The bacterial transcription termination/antitermination protein NusG presents a site of mixed chemistry. Aliphatic and aromatic side chains lie among proline-containing loops, with glutamates and basic residues close by. A binder has to shield the nonpolar surface from water while leaving those charges solvated or paired. All structures and outcomes here come from computation, and none from measurement.

Target sequence: MSKWYAVCTLPGREEKVGLELQNRINSKSMQDVITNVFIPTEEVMEIRRGEKRIVKRNLFPGYILVKMKWSEEGRLLIKETSGTIKFAGSNNEPAPLEDDEVEKILQVVEKRREKPQSKSVFEKGERVKIIEGPFVSLEGIVGELNPEKGKLQVMISIFGRETPVELECWQVESI

Starting minibinder, 64 residues: SRYNSPGYTIFMILADVMRRFYEEKIRELEEKGASEEEIERLRREMERVMRSMKRNYEWYLRNQ

The binder's first helix runs along target Leu59, Phe60, Leu97 and Ile105, and its second covers target Pro61 and Tyr63. Each mutant changes the binder and is compared with the reference, the best design so far, from which it is made.

## Mutant 1

Tyr22→Lys + Lys25→Met is predicted to weaken binding. Binder Tyr22 hydrogen-bonds to the backbone of target Gly89 and rests on Ser90, whereas lysine finds no lasting partner. Methionine gives up the salt bridge to target Glu93, and the pose shifts, bringing binder Glu28 near that same negative charge. Either change could be responsible.

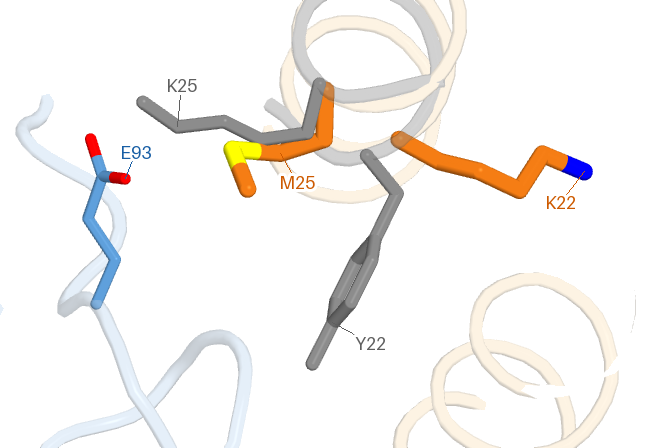
Tyr22→Lys + Lys25→Met near target Glu93, with the old binder laid onto the new pose; old side chains are gray, new ones orange and target residues blue. In every panel, a dashed line is a polar contact in that particular model; the discussion ignores those that don't recur across predictions.

## Mutant 2

With Met18→Phe + Lys25→Glu + Asn56→Tyr, the modelled interface deteriorates sharply. The binder can no longer be placed reliably. In the reference, Met18 touches target Ala88 and Ala95, Lys25 pairs with target Glu93, and Asn56 hydrogen-bonds to the backbone of target Pro61. Crowding by the rings and repulsion from the reversed charge are both plausible causes.

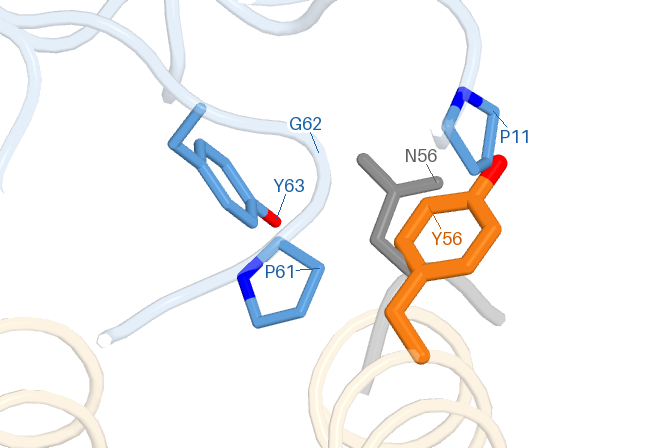
Asn56→Tyr beside target Pro11, Pro61, Gly62 and Tyr63.

## Mutant 3

Arg20→Phe + Gln64→Lys is expected to reduce affinity greatly. No trustworthy pose emerges, so only the old contacts offer clues. Phenylalanine cannot replace the salt bridge from binder Arg20 to target Glu101, and lysine puts a positive charge where binder Gln64 lies against target Arg57.

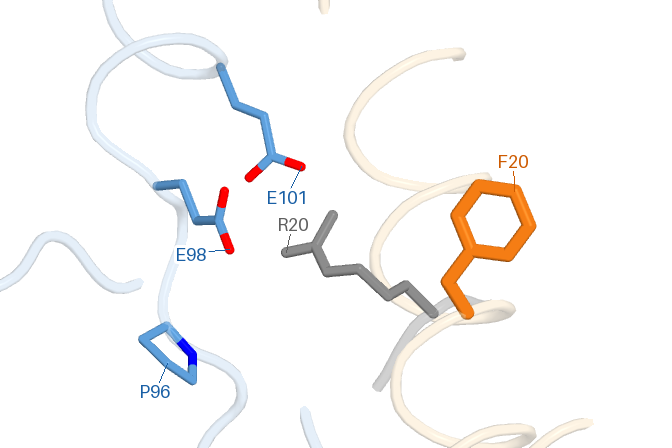
Arg20→Phe, laid onto the earlier pose, with target Pro96, Glu98 and Glu101.

## Mutant 4

Val17→Ala + Met53→Leu improves the modelled interface and becomes the reference. Alanine largely withdraws from target Leu97 and Glu101, while leucine keeps the contact with target Tyr63 and adds Phe60. Binder Asn56 and Tyr57 also reach that phenylalanine, and binder Ile10 trades target Val108 for Pro40. A smaller residue on one helix and a branched one on the other may let the pair settle better, though their contributions cannot be separated.

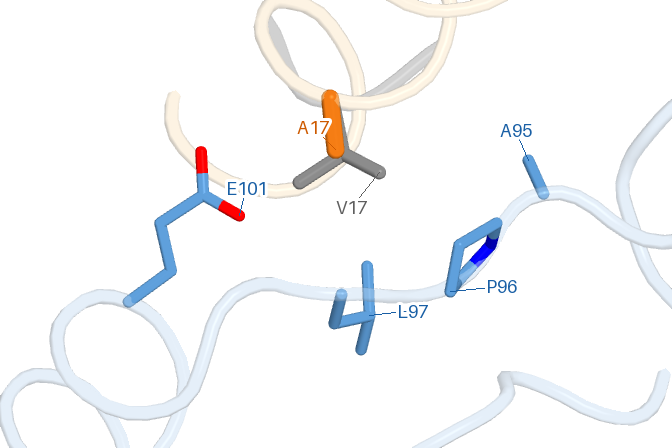
Val17→Ala facing target Ala95, Pro96, Leu97 and Glu101.

## Mutant 5

Thr9→Glu + Phe21→Tyr + Lys25→Arg is predicted to strengthen binding, and all three changes carry forward. Binder Phe21 spreads over target Gly89, Ser90, Glu93, Pro94 and Ala95, while tyrosine sits on target Ala95 and Pro96, perhaps because its hydroxyl prefers a more exposed position. Binder Glu9 still touches target Val108, and Arg25 preserves the salt bridge to target Glu93. Binder Ile10 also regains target Val108. No single change can take the credit.

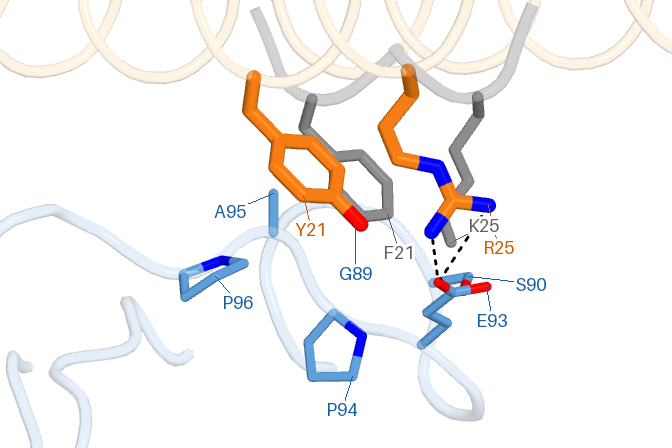
Phe21→Tyr + Lys25→Arg along target Gly89, Ser90 and Glu93 through Pro96.

## Mutant 6

Arg25→His leaves predicted binding about the same, so the reference keeps arginine. The shorter, mostly neutral histidine scarcely reaches target Glu93, and the salt bridge disappears. That pair apparently contributes little, as is common when water competes for both charges.

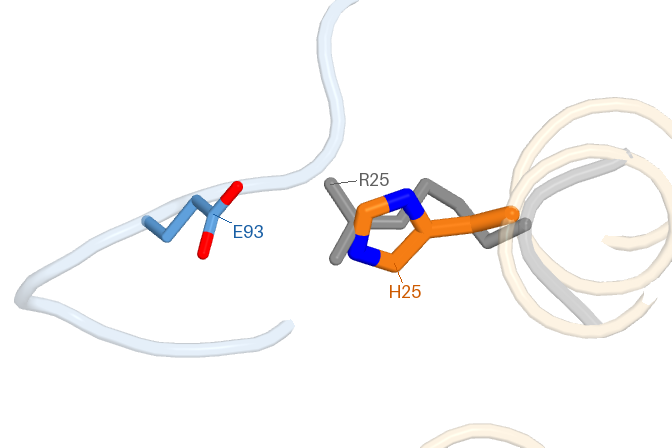
Arg25→His opposite target Glu93.

## Mutant 7

Under Arg20→His + Tyr60→His, the modelled interface deteriorates severely. In the reference, binder Arg20 forms salt bridges with target Glu98 and Glu101 and a hydrogen bond to the backbone of Pro96; histidine only grazes Glu101. At binder position 60, the smaller ring keeps target Pro61 but loses Leu59. Both lost charge pairing and lost nonpolar cover could contribute.

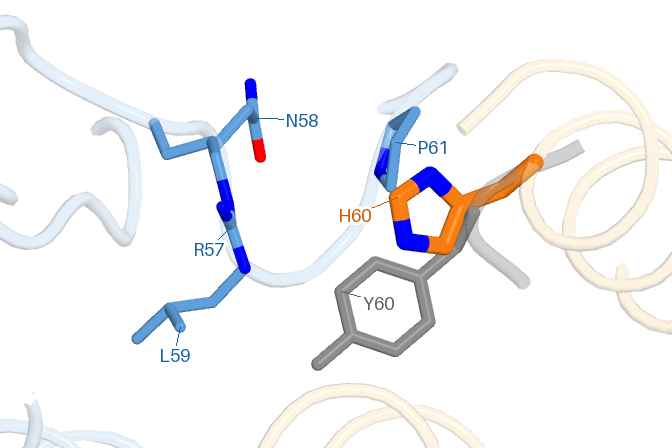
Tyr60→His near target Arg57, Asn58, Leu59 and Pro61.

## Mutant 8

Tyr21→Lys alone is predicted to weaken binding greatly. Lysine still lies against target Ala95 and Pro96, and the differences elsewhere are modest, such as binder Ala17 leaving target Glu101. The contacts do not explain so large a loss. One possibility is that a narrow, flexible chain covers this loop less well than a flat group.

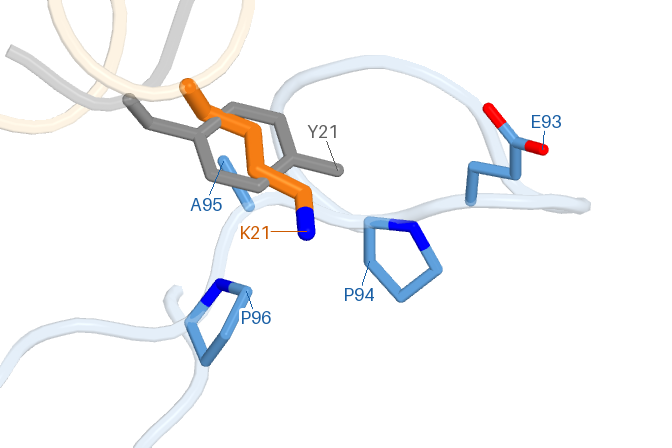
Tyr21→Lys against target Glu93, Pro94, Ala95 and Pro96.

## Mutant 9

Gly7→Leu is expected to reduce affinity. Glycine hardly meets target Leu59, whereas leucine presses on both Leu59 and Pro61. The binder moves, however: its Leu14 leaves target Leu97, its Arg25 loses the pairing with target Glu93, and its Glu24 approaches the like charge of target Glu98. The added bulk seems to gain local contact by displacing the rest of the helix.

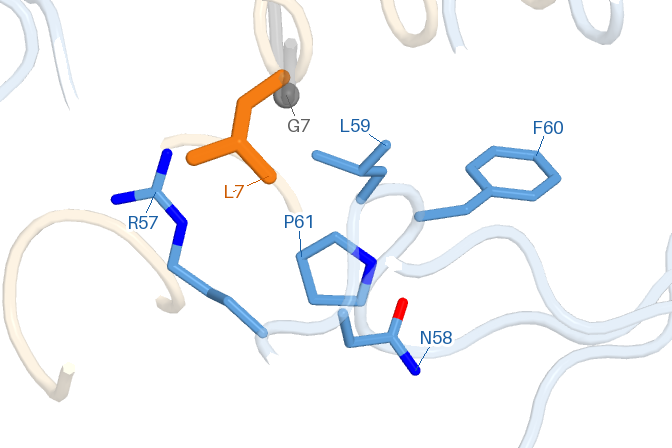
Gly7→Leu by target Arg57 through Pro61, with the old binder laid onto the new pose.

## Mutant 10

With Arg2→Ser + Tyr21→Phe + Leu53→Met, the modelled interface deteriorates. Binder position 2 has no stable contact either way, and position 53 stays on target Tyr63. Phenylalanine spreads back toward target Gly89 and Ser90, whose backbones now hydrogen-bond with binder Tyr22. Meanwhile binder Phe11 loses target Phe60, and binder Leu14 loses target Leu97. Wider contact with the loop may be poor compensation for that hydrophobic packing.

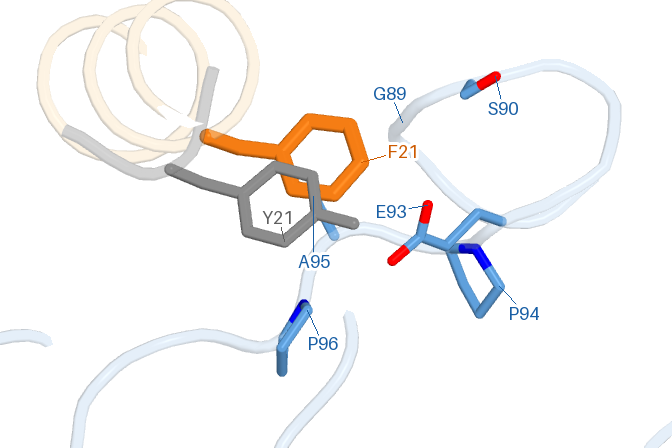
Tyr21→Phe with target Gly89, Ser90 and Glu93 through Pro96.

## Mutant 11

Ala17→Phe + Asn56→Gly is predicted to weaken binding. The ring reaches beyond target Glu101 to Pro96, Leu97 and Glu98, while binder Arg20 stops resting against target Glu98. Glycine gives up the contact with target Tyr63. The ring may intrude on the arginine's space, and glycine may loosen the second helix, but neither effect is isolated.

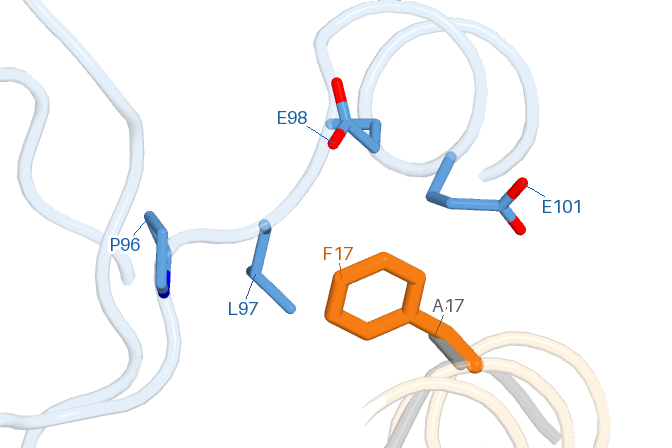
Ala17→Phe among target Pro96, Leu97, Glu98 and Glu101, with the old binder laid onto the new pose.

## Mutant 12

Asn56→Ala is expected to enhance affinity, and this mutant becomes the reference. Asparagine touches target Tyr63, whereas alanine fits against both Phe60 and Tyr63. A methyl group probably suits these aromatic neighbours because it spares the cost of stripping water from an amide. Alanine also favors a helix more than asparagine or glycine does, and needs far less room than tyrosine.

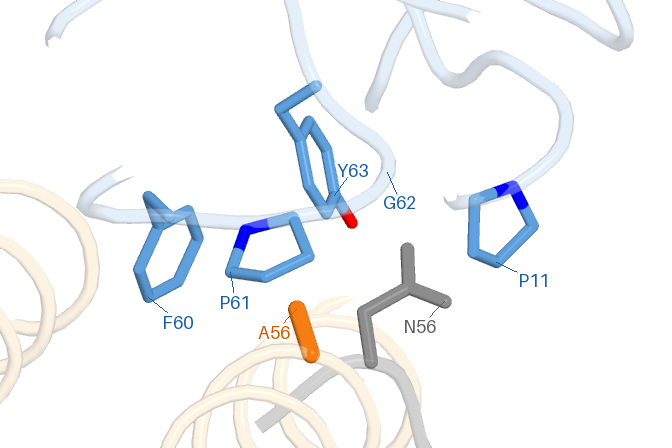
Asn56→Ala beside target Pro11 and Phe60 through Tyr63.

## Mutant 13

Met12→Gln + Glu24→Lys makes no appreciable difference to the modelled interface and is not kept. Neither binder position holds a persistent contact before or after, which probably explains why added polarity and even a reversed charge are tolerated.

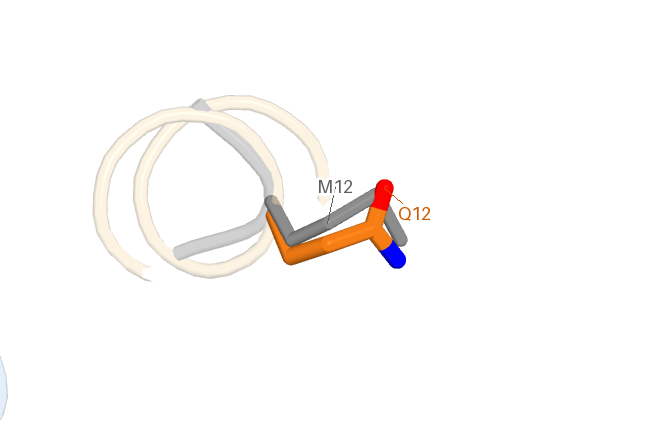
Met12→Gln, with no target residue near enough to draw.

## Mutant 14

Ala17→Val + Trp59→Lys is predicted to weaken binding. Valine regains target Leu97, but the pose shifts and binder Arg20 loses its salt bridge to target Glu98. Lysine still touches target Pro11 and Pro61, though without the broad aromatic face that tryptophan offers to proline rings. Either the bulk at binder position 17 or the missing indole could account for the result.

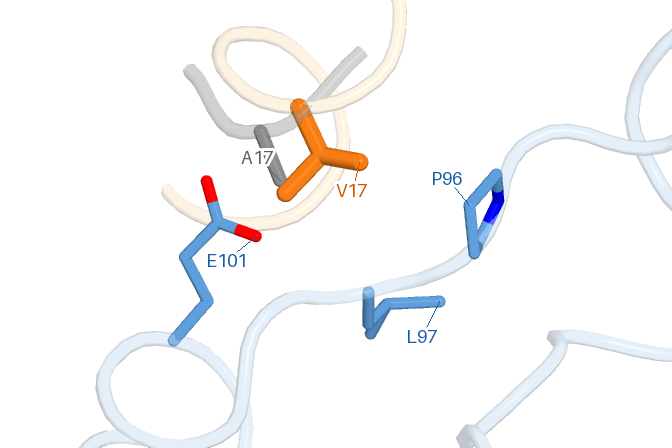
Ala17→Val facing target Pro96, Leu97 and Glu101.

## Mutant 15

Phe11→Trp + Ser52→Glu + Glu58→Leu is expected to reduce affinity. The larger ring stays on target Phe60, and binder position 58 remains without a steady partner. Binder position 52 exchanges a hydrogen bond to target Tyr63 for a salt bridge to Lys86. The pose moves, and binder Glu45 leaves target Gly89. The new charge pair apparently cannot offset the lost hydrogen bond or the altered seating.

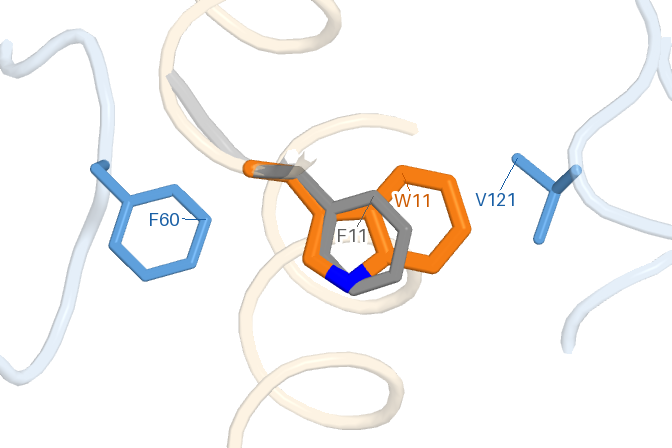
Phe11→Trp near target Phe60 and Val121, with the old binder laid onto the new pose.

## Mutant 16

After Asn4→Pro + Tyr21→Arg, expected affinity is essentially unchanged, and the reference stands. Binder position 4 stays out of contact. Arginine keeps target Ala95 and Pro96, adding a hydrogen bond to the Pro96 backbone and a salt bridge to Glu101. In the shifted pose, binder Arg25 gains backbone hydrogen bonds to target Glu93 and Pro94, while binder Arg20 loses target Glu98. The flat, hydrogen-bonding guanidinium may explain why arginine can replace tyrosine where lysine cannot.

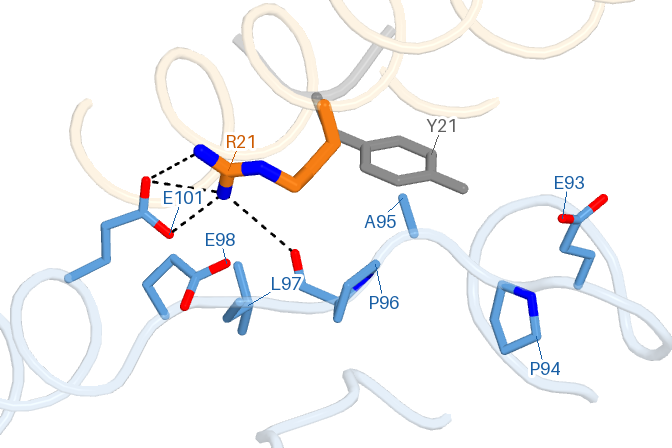
Tyr21→Arg along target Glu93 through Glu98 and Glu101.

## Mutant 17

With Pro6→Glu + Ile10→Met, the modelled interface deteriorates badly. Glutamate forms a salt bridge with target Arg112 but abandons Leu59, and methionine keeps isoleucine's partners except target Phe60. The pose shifts, taking binder Leu14 off target Leu97 and Ile105. Rigid proline and branched isoleucine may together hold the helix in a register that flexible replacements do not maintain.

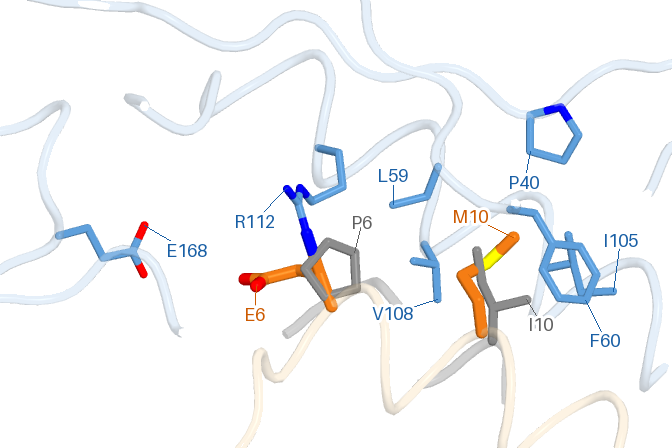
Pro6→Glu + Ile10→Met with target Pro40, Leu59, Phe60, Ile105, Val108 and Arg112.

## Mutant 18

Arg2→Ile is predicted neither to strengthen nor to weaken binding noticeably, and is not carried forward. Neither side chain engages the target consistently from the binder's N-terminal loop, so charge seems to matter little here.

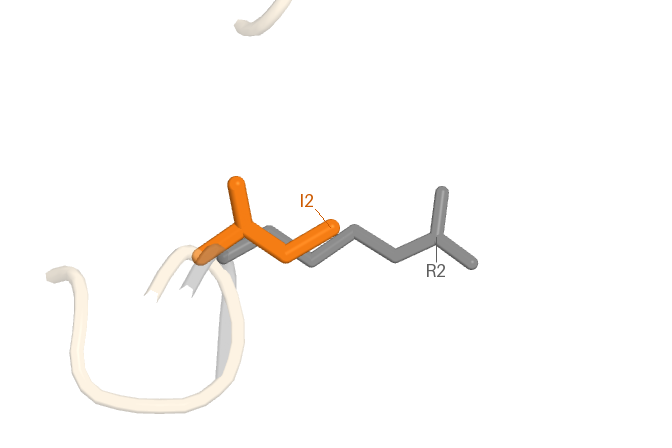
Arg2→Ile, with no target residue within drawing distance.

## Mutant 19

Ser1→Arg leaves the modelled interface much as it is, and the reference keeps serine. Like serine, the longer arginine makes no lasting contact from the end of the binder chain.

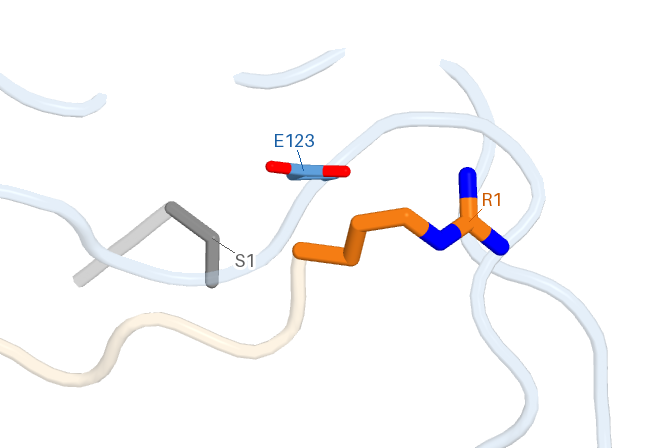
Ser1→Arg and target Glu123, with the old binder laid onto the new pose.

## The final design and what NusG favors

The best design is mutant 12, which carries Thr9→Glu + Val17→Ala + Phe21→Tyr + Lys25→Arg + Met53→Leu + Asn56→Ala. It is predicted to bind far more strongly than the start, and its interface is modelled with confidence.

Final sequence: SRYNSPGYEIFMILADAMRRYYEERIRELEEKGASEEEIERLRREMERVMRSLKRAYEWYLRNQ

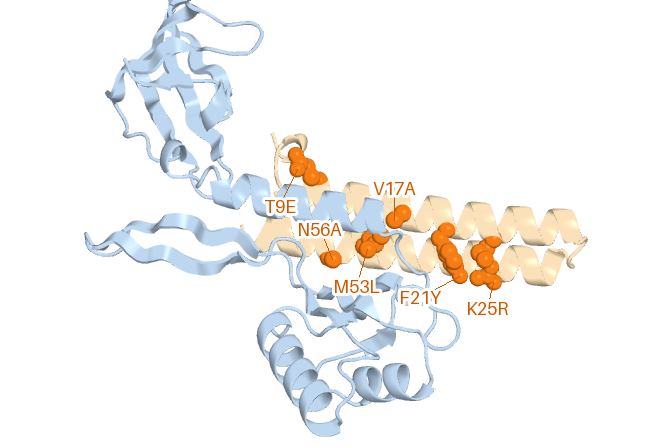
The whole final complex, with the target pale blue, the binder pale orange and side chains that differ from the start as orange spheres.

The predictions favor a closely fitted nonpolar core. Binder Pro6, Ile10, Phe11, Ile13, Leu14 and Met18 cover the surface around target Leu59, Phe60, Leu97, Ile105 and Val108. Binder Leu53 and Ala56 meet target Phe60 and Tyr63, with binder Ser52 hydrogen-bonding to that tyrosine, and the aromatic rings of binder Trp59 and Tyr60 lie on target Pro61. Small residues are favored at binder positions 7 and 56, where single changes support glycine and alanine respectively, and probably at 17, where alanine is tested only alongside other changes.

Toward the acidic edge, the predictions favor tyrosine at binder position 21 over target Ala95 and Pro96, with arginine tolerated and lysine strongly disfavored. Binder Arg20, paired with target Glu98 and Glu101, appears worth keeping, although it is never changed alone. The salt bridge from binder position 25 seems dispensable, and positions 1, 2, 4, 12 and 24 accept the changes tried. The main thing to avoid is extra bulk or a new charge pair that gains a local contact while pulling the first helix off its hydrophobic partners.